Scientist: The target is a DUF6547 family protein from Xanthomonadales, possibly just one domain of it.

Target sequence: MAGKACHAFASTTRFGLTQALGLMSGNLAYKAIIDQLADETRLYSALAKRAADNSPFHAESGHAAFNSLLGSLTAEQRALLSETLLQERRGAIHDALAVLSWWVDCRDLGLTVNGQPIAVDLSGMGLHGDYVGRCDGWEWPSDEA

Starting binder: MTPNEKPLEKFKKFAERAGERYGLEELAKETFEVIEKMTAEELHEEHVELVRYVLYGLNVEAFFERLKKR

Folding the sequences together gives this model.
């Protein structure tokens, strides 16, 4: 049986790992969600990446204005555009998480994975606080490794 | 329990972490008397704004000074 994960399964049995991750997976799932949001904000911002790489959309895509903008900029200006787009994307994710954080605190919003509750606040700073902390390189507070 | 308990705890935790990160530990704690009197909605808005200051690299010290004087 082939197993693959971004965190590398070294030889963990499928059955034992599932059972061992019950309660602890709630905290691990939460950390993974926030870390994925922080990583993917930087790695998968399509417009920021296209600006940084000077990679216009195909001519027939309906993005002629964006393509024209890229062609009018210097490499330095494209780097600045890319950083601006990335900052705006981080802001949008932060704002969405702030809404959910209010719902967690004041409307009893919860999250589940596979029908099991997971953590919704690991460090006491709310979803948006944890997201921005991770974007800024702050360690998780219970990082014993 | 008070209606602002959860937003208050979250603000304090983030402010402490930011204070440690930027060398503003005492200033951050000095805001706590002010924020303890805020409503849950006010606290949430201040928390969102403080997190936004960190996100955008704005002057966190100025944020705390302004908050302390309310």
């Amino acid at each position: 049986m082939a197993g693959k994960a971004c965190h590398a399964f070294a030889s963990t049995t499928r059955f034992g790992l599932t059972q061992a991750l019950g309660l602890m997976s709630g905290n691990l799932a939460y950390k993974a969600i926030i870390d994925q949001l922080a990583d993917e904000t930087r790695l998968y911002s399509a417009l920021a990446k296209r600006a940084a790489d000077n990679s216009p959309f195909h001519a027939e895509s309906g993005h002629a204005a964006f393509n024209s903008l890229l062609g009018s900029l210097t490499a330095e200006q494209r780097a600045l555009l890319s950083e601006t787009l990335l900052q705006e994307r981080r802001g949008a994710i932060h704002d969405a998480l702030a809404v959910l954080s209010w719902w967690v605190d004041c409307r009893d919003l919860g999250l589940t994975v596979n029908g099991q509750p997971i953590a919704v606040d690991l460090s006491g700073m709310g979803l948006h606080g944890d997201y921005v902390g991770r974007c800024d390189g702050w360690e998780w507070p219970s990082d014993e490794a | 329990m008070t209606p602002n308990e959860k937003p208050l705890e979250k603000f304090k935790k983030f402010a402490e972490r930011a204070g440690e990160r930027y060398g503003l530990e005492e200033l951050a704690k000095e805001t706590f008397e002010v924020i303890e009197k805020m409503t849950a909605e006010e606290l949430h808005e201040e928390h969102v704004e403080l997190v936004r200051y960190v996100l955008y690299g704005l002057n966190v010290e100025a944020f705390f000074e302004r908050l302390k004087k309310r």

Colleague: All structures and binding effects here are computed predictions, not experimental measurements.

Scientist: Round one puts F14L in the binder's first helix. What happens?

Colleague: Computed binding goes down. F14 lies against the target's M125, G129 and W138, and with leucine the binder has no reliable placement. A broad aromatic ring probably covers that patch better than a smaller, branched side chain. The starting design remains the parent.

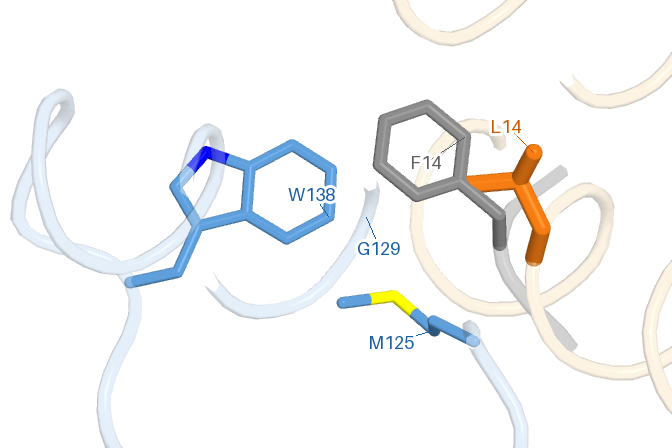
F14L beside target M125, G129 and W138, with the old side chain gray, the new one orange and target residues blue. In every panel, a dashed line is a polar contact in that particular model; the description keeps to bonds found in a majority of the models.

Scientist: What about E41F, in the third helix?

Colleague: It is predicted to be very harmful. E41 rests on target W102. Phenylalanine might seem a natural partner for tryptophan, but the variant's pose is too uncertain to show what the ring does, so the loss goes unexplained.

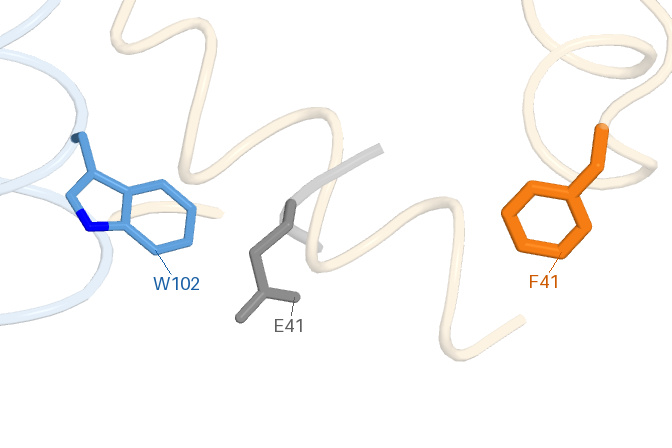
E41F near target W102, with the variant laid onto the earlier design's pose.

Scientist: And H47F, further along that helix?

Colleague: Computed binding goes up, and this becomes the parent. The histidine touches target M125, whereas the phenylalanine settles against target H128. A nonpolar ring may suit the spot because it can be buried without needing hydrogen-bond partners.

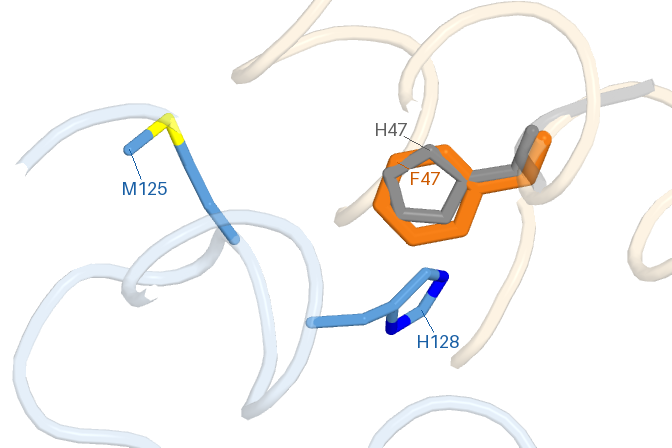
H47F with target M125 and H128.

Scientist: How does F47L compare with that parent?

Colleague: It is predicted to be strongly deleterious. Leucine still reaches target H128, but the binder's V48 leaves target A98, and its H44 trades a hydrogen bond to the A98 backbone for simple contact. Binder Y56 gains a backbone hydrogen bond to target Q87. I infer that the flat ring's shape matters as well as its hydrophobicity, so F47 stays.

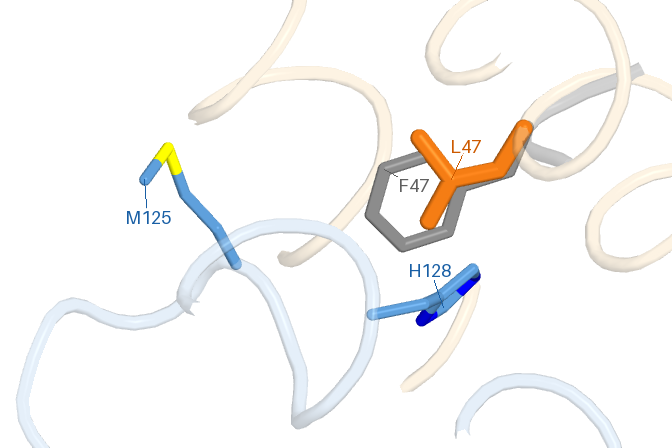
F47L with target M125 and H128.

Scientist: What does R52N do in the third helix?

Colleague: Computed binding falls sharply. R52 lies along target H94 and forms a salt bridge with D95. Short, uncharged asparagine only grazes H94 and loses the bridge, while the same hold on target A98 loosens again. Both reach and positive charge seem useful here.

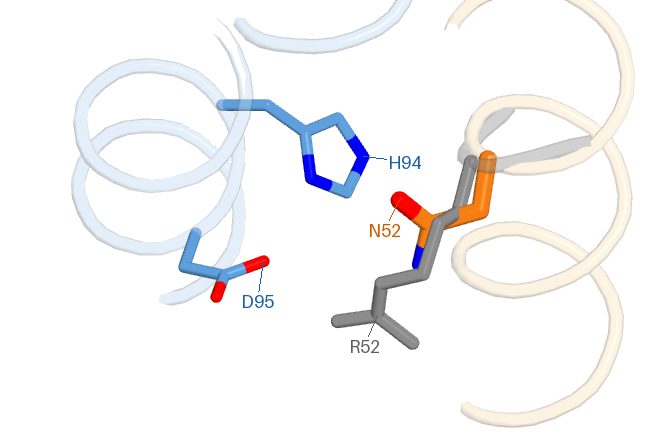
R52N with target H94 and D95.

Scientist: Round six pairs V48T with V51Q.

Colleague: Together they are predicted to be neutral, and the parent is unchanged. Binder position 48 moves from target A98 to a hydrogen bond with H128. Position 51 gains a hydrogen bond to target H94 and keeps H128 and G129, but loses V132. Polar gains may be offsetting lost nonpolar contact, though the two effects can't be separated.

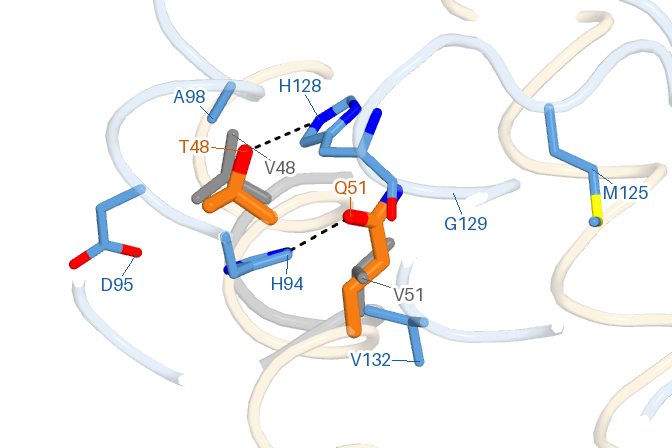
V48T and V51Q with target H94, A98, H128, G129 and V132.

Scientist: What about K13Y in the first helix with L55M in the third?

Colleague: The pair is predicted to be very harmful. In the parent, K13 lies on target G124 and M125, while L55 nestles among R90, H94 and V132, its backbone hydrogen-bonded to Q87. The variant has no dependable pose, and either replacement could be responsible.

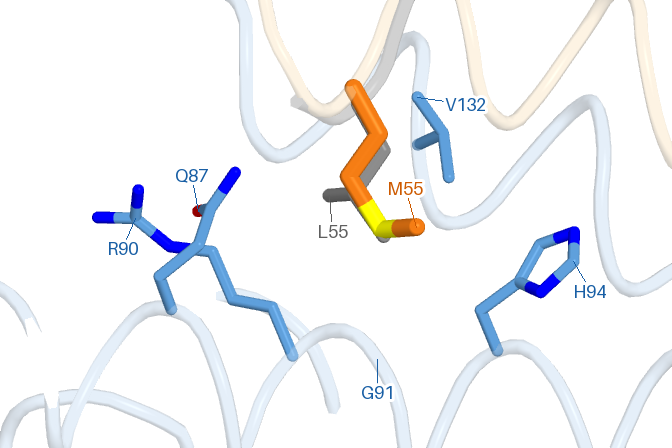
L55M with target Q87, R90, H94 and V132.

Scientist: And H44L, in the third helix?

Colleague: Computed binding drops. Leucine keeps the histidine's contact with target W102, but its side chain cannot hydrogen-bond to the A98 backbone. That loss plausibly outweighs the new contacts of binder A18 and Y22 with target W138 and D136. H44 is retained.

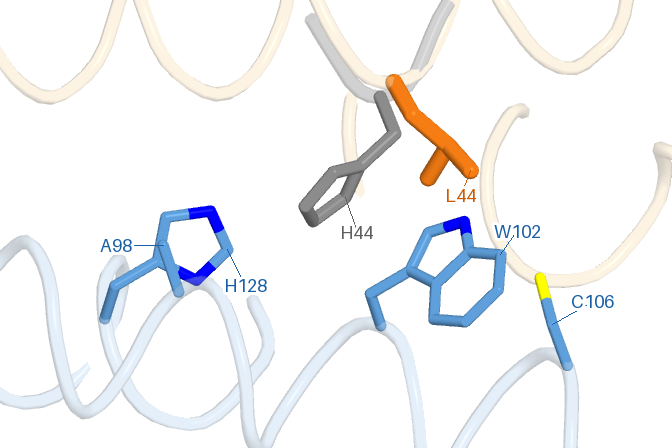
H44L with target A98 and W102.

Scientist: How does P7D fare, early in the first helix?

Colleague: It is predicted to be deleterious. P7 only brushes target D105 and C106, and aspartate puts a negative charge beside the negative D105. Binder K10 also loses its salt bridge to target D121, and H44 its bond to A98. Repulsion is the likely cause.

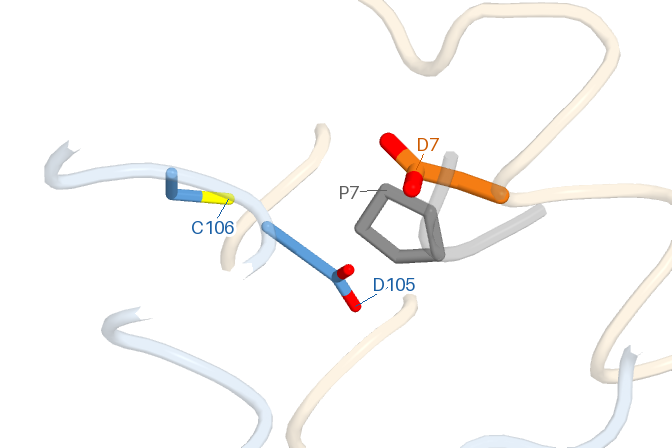
P7D with target D105 and C106.

Scientist: Round ten makes V51I on its own.

Colleague: Computed binding goes down. Isoleucine touches the same target residues as valine: H94, H128, G129 and V132. Yet the K10 bridge to target D121 disappears, as does the grip of H44 and V48 on target A98. The extra carbon may nudge the binder out of position.

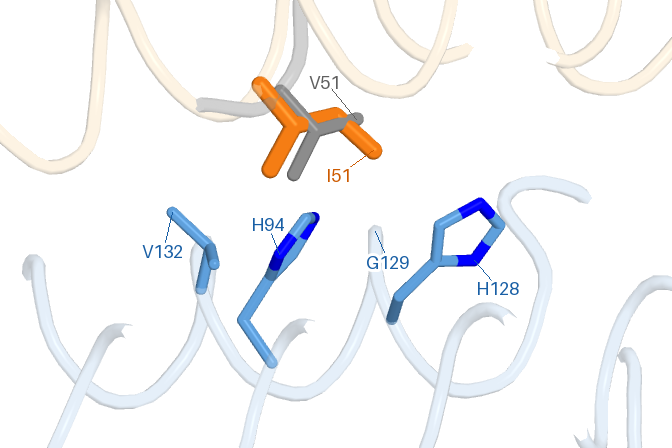
V51I with target H94, H128, G129 and V132.

Scientist: And V51T at the same position?

Colleague: That is predicted to be strongly beneficial, giving a new parent. Threonine is about valine's size and stays against target H128 and V132, while its hydroxyl hydrogen-bonds to H94. In the first helix, F14 gains target V132, A18 meets W138 and Y22 bonds to D136, although in the third R52 slips off H94.

Scientist: Doesn't glutamine bond to H94 too?

Colleague: Yes, but it gives up V132 and comes alongside V48T. Threonine's advantage is probably that it supplies the bond while keeping a compact fit.

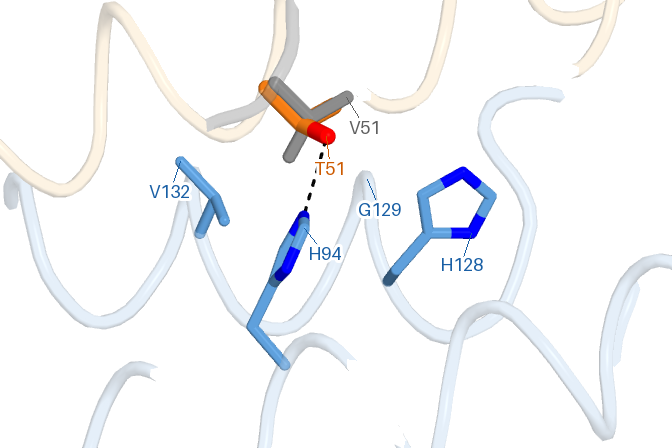
V51T with target H94, H128, G129 and V132.

Scientist: What does K6R do in the first helix?

Colleague: It is predicted to be harmless, with no gain, so the parent keeps lysine. K6 touches target D105, whereas arginine finds no lasting partner, and binder R52 returns to target H94. The lysine contact apparently contributes little.

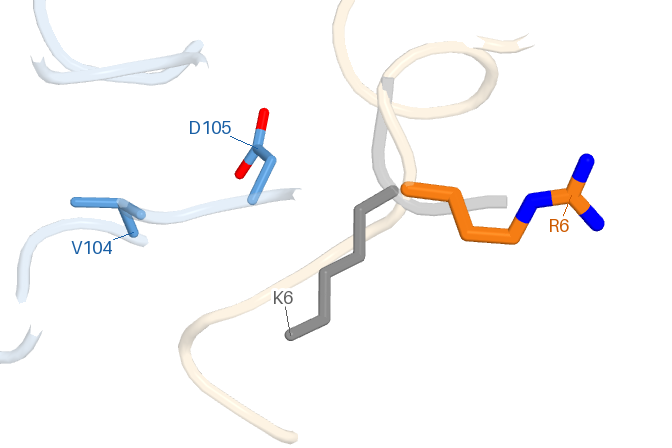
K6R with target V104 and D105.

Scientist: Round thirteen combines F14V and L55Q.

Colleague: Computed binding plunges. F14 now spans target M125, G129, V132 and W138, and L55 sits against R90, H94, V132 and C135. One replacement shrinks a hydrophobic side chain and the other makes one polar, and no trustworthy pose emerges. That agrees with F14L, but the blame can't be divided.

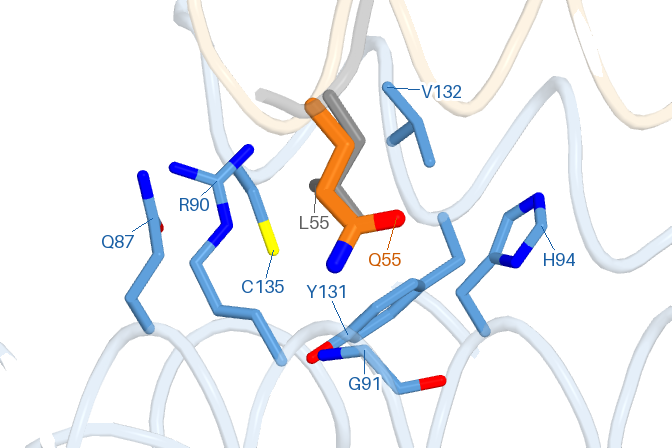
L55Q with target R90, H94, V132 and C135.

Scientist: What about F47I with Y56Q, both in the third helix?

Colleague: They are predicted to be highly deleterious. Isoleucine still touches target H128. Y56 lies on target Q87 and G91 and hydrogen-bonds to E88, while glutamine holds none of them steadily. Binder L55 picks up target Y131 but loses its backbone bond to Q87. Losing either ring could matter, and F47L suggests that position 47 might suffice.

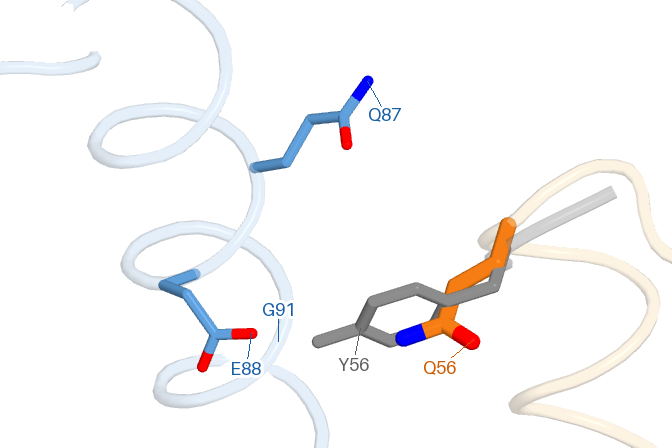
Y56Q with target Q87, E88 and G91.

Scientist: And K13D together with V54W?

Colleague: Computed binding goes down a long way. Aspartate scarcely reaches target S123 and M125, where lysine rests on G124 and M125. Tryptophan keeps valine's contacts with target V132 and D136 and adds W138. However, binder K6 and K10 stop packing against target D105, and R17 loses its bond to the E139 backbone. Added negative charge near an acidic surface, added bulk, or both may unsettle the first helix.

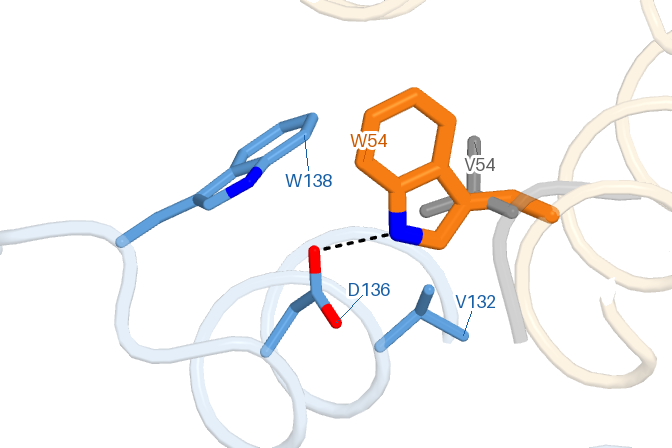
V54W with target V132, D136 and W138.

Scientist: How does Y22N, in the first helix, turn out?

Colleague: Computed binding is about unchanged, and the parent keeps tyrosine. Asparagine loses the hydrogen bond to target D136, and binder R21 loses its salt bridge and backbone bond to that residue. These links appear dispensable, perhaps because water can satisfy the same groups.

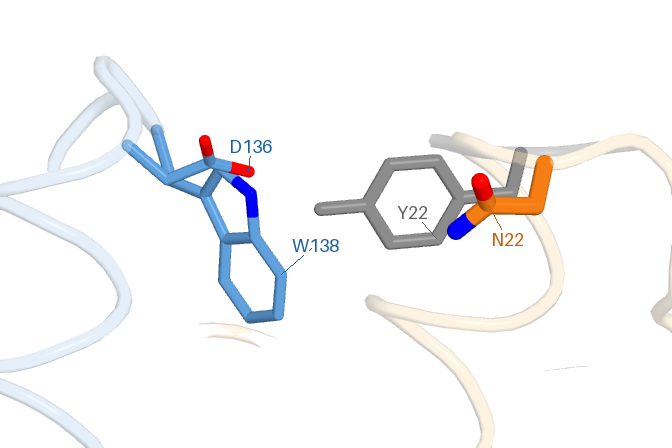
Y22N with target D136 and W138.

Scientist: Round seventeen brings R17D and F47S.

Colleague: The combination is predicted to be severely harmful. R17 lies across target M125 and W138 and bonds to the E139 backbone, but aspartate retains only W138. Serine swaps the ring's packing on target H128 for a hydrogen bond. Binder R21 and Y22 also lose their bonds to target D136. Charge reversal and ring loss are both plausible causes.

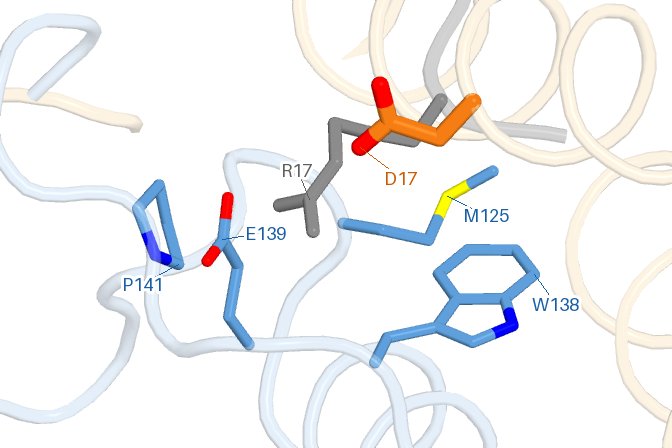
R17D with target M125, W138 and E139.

Scientist: What about K6R paired with P7I?

Colleague: It is predicted to be helpful, and both are carried forward. Isoleucine packs against target W102 and D105, where proline makes only glancing contact with D105 and C106. Arginine now touches D105 and hydrogen-bonds to its backbone. Binder P3 gains target C106, and R52 regains H94. Since K6R alone is neutral in the same parent, the gain points to P7I, by itself or with the arginine. Isoleucine probably offers W102 more nonpolar surface, and it restores the backbone NH that proline lacks.

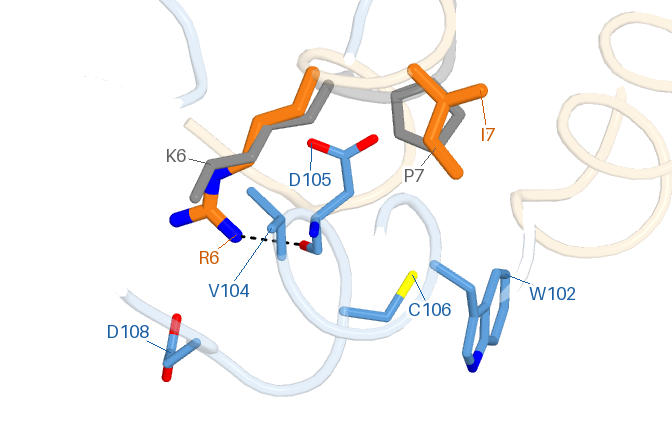
P7I and K6R with target W102, D105 and C106.

Scientist: Which design is best overall?

Colleague: That one, carrying K6R, P7I, H47F and V51T. Its computed binding is far above the start's, and its interface is confidently predicted.

Final binder: MTPNERILEKFKKFAERAGERYGLEELAKETFEVIEKMTAEELHEEFVELTRYVLYGLNVEAFFERLKKR

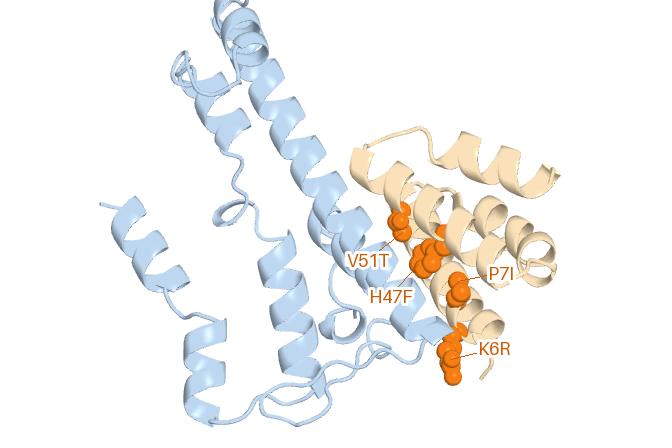
The final complex, with the target pale blue, the binder pale orange and side chains that differ from the start as orange spheres.

Scientist: So what does this target want from a binder?

Colleague: The predictions favor an interface carried by the first and third helices, with aromatic rings at binder 14, against target M125 and W138, and at 47, against H128. They favor compact, polar threonine at 51 for target H94, histidine at 44 for the A98 backbone, arginine at 52 for D95, and hydrophobic isoleucine at 7 for W102, modelled alongside R6.

Binder K10 also pairs with target D105, though it is never varied. K13, R17, V54, L55 and Y56 look worth keeping, but they change only in pairs, so their individual roles are less certain. Positions 6 and 22 tolerate the replacements tried.

The predictions disfavor leucine at 14, 44 or 47, isoleucine at 51, asparagine at 52, phenylalanine at 41, and negative charge beside target D105.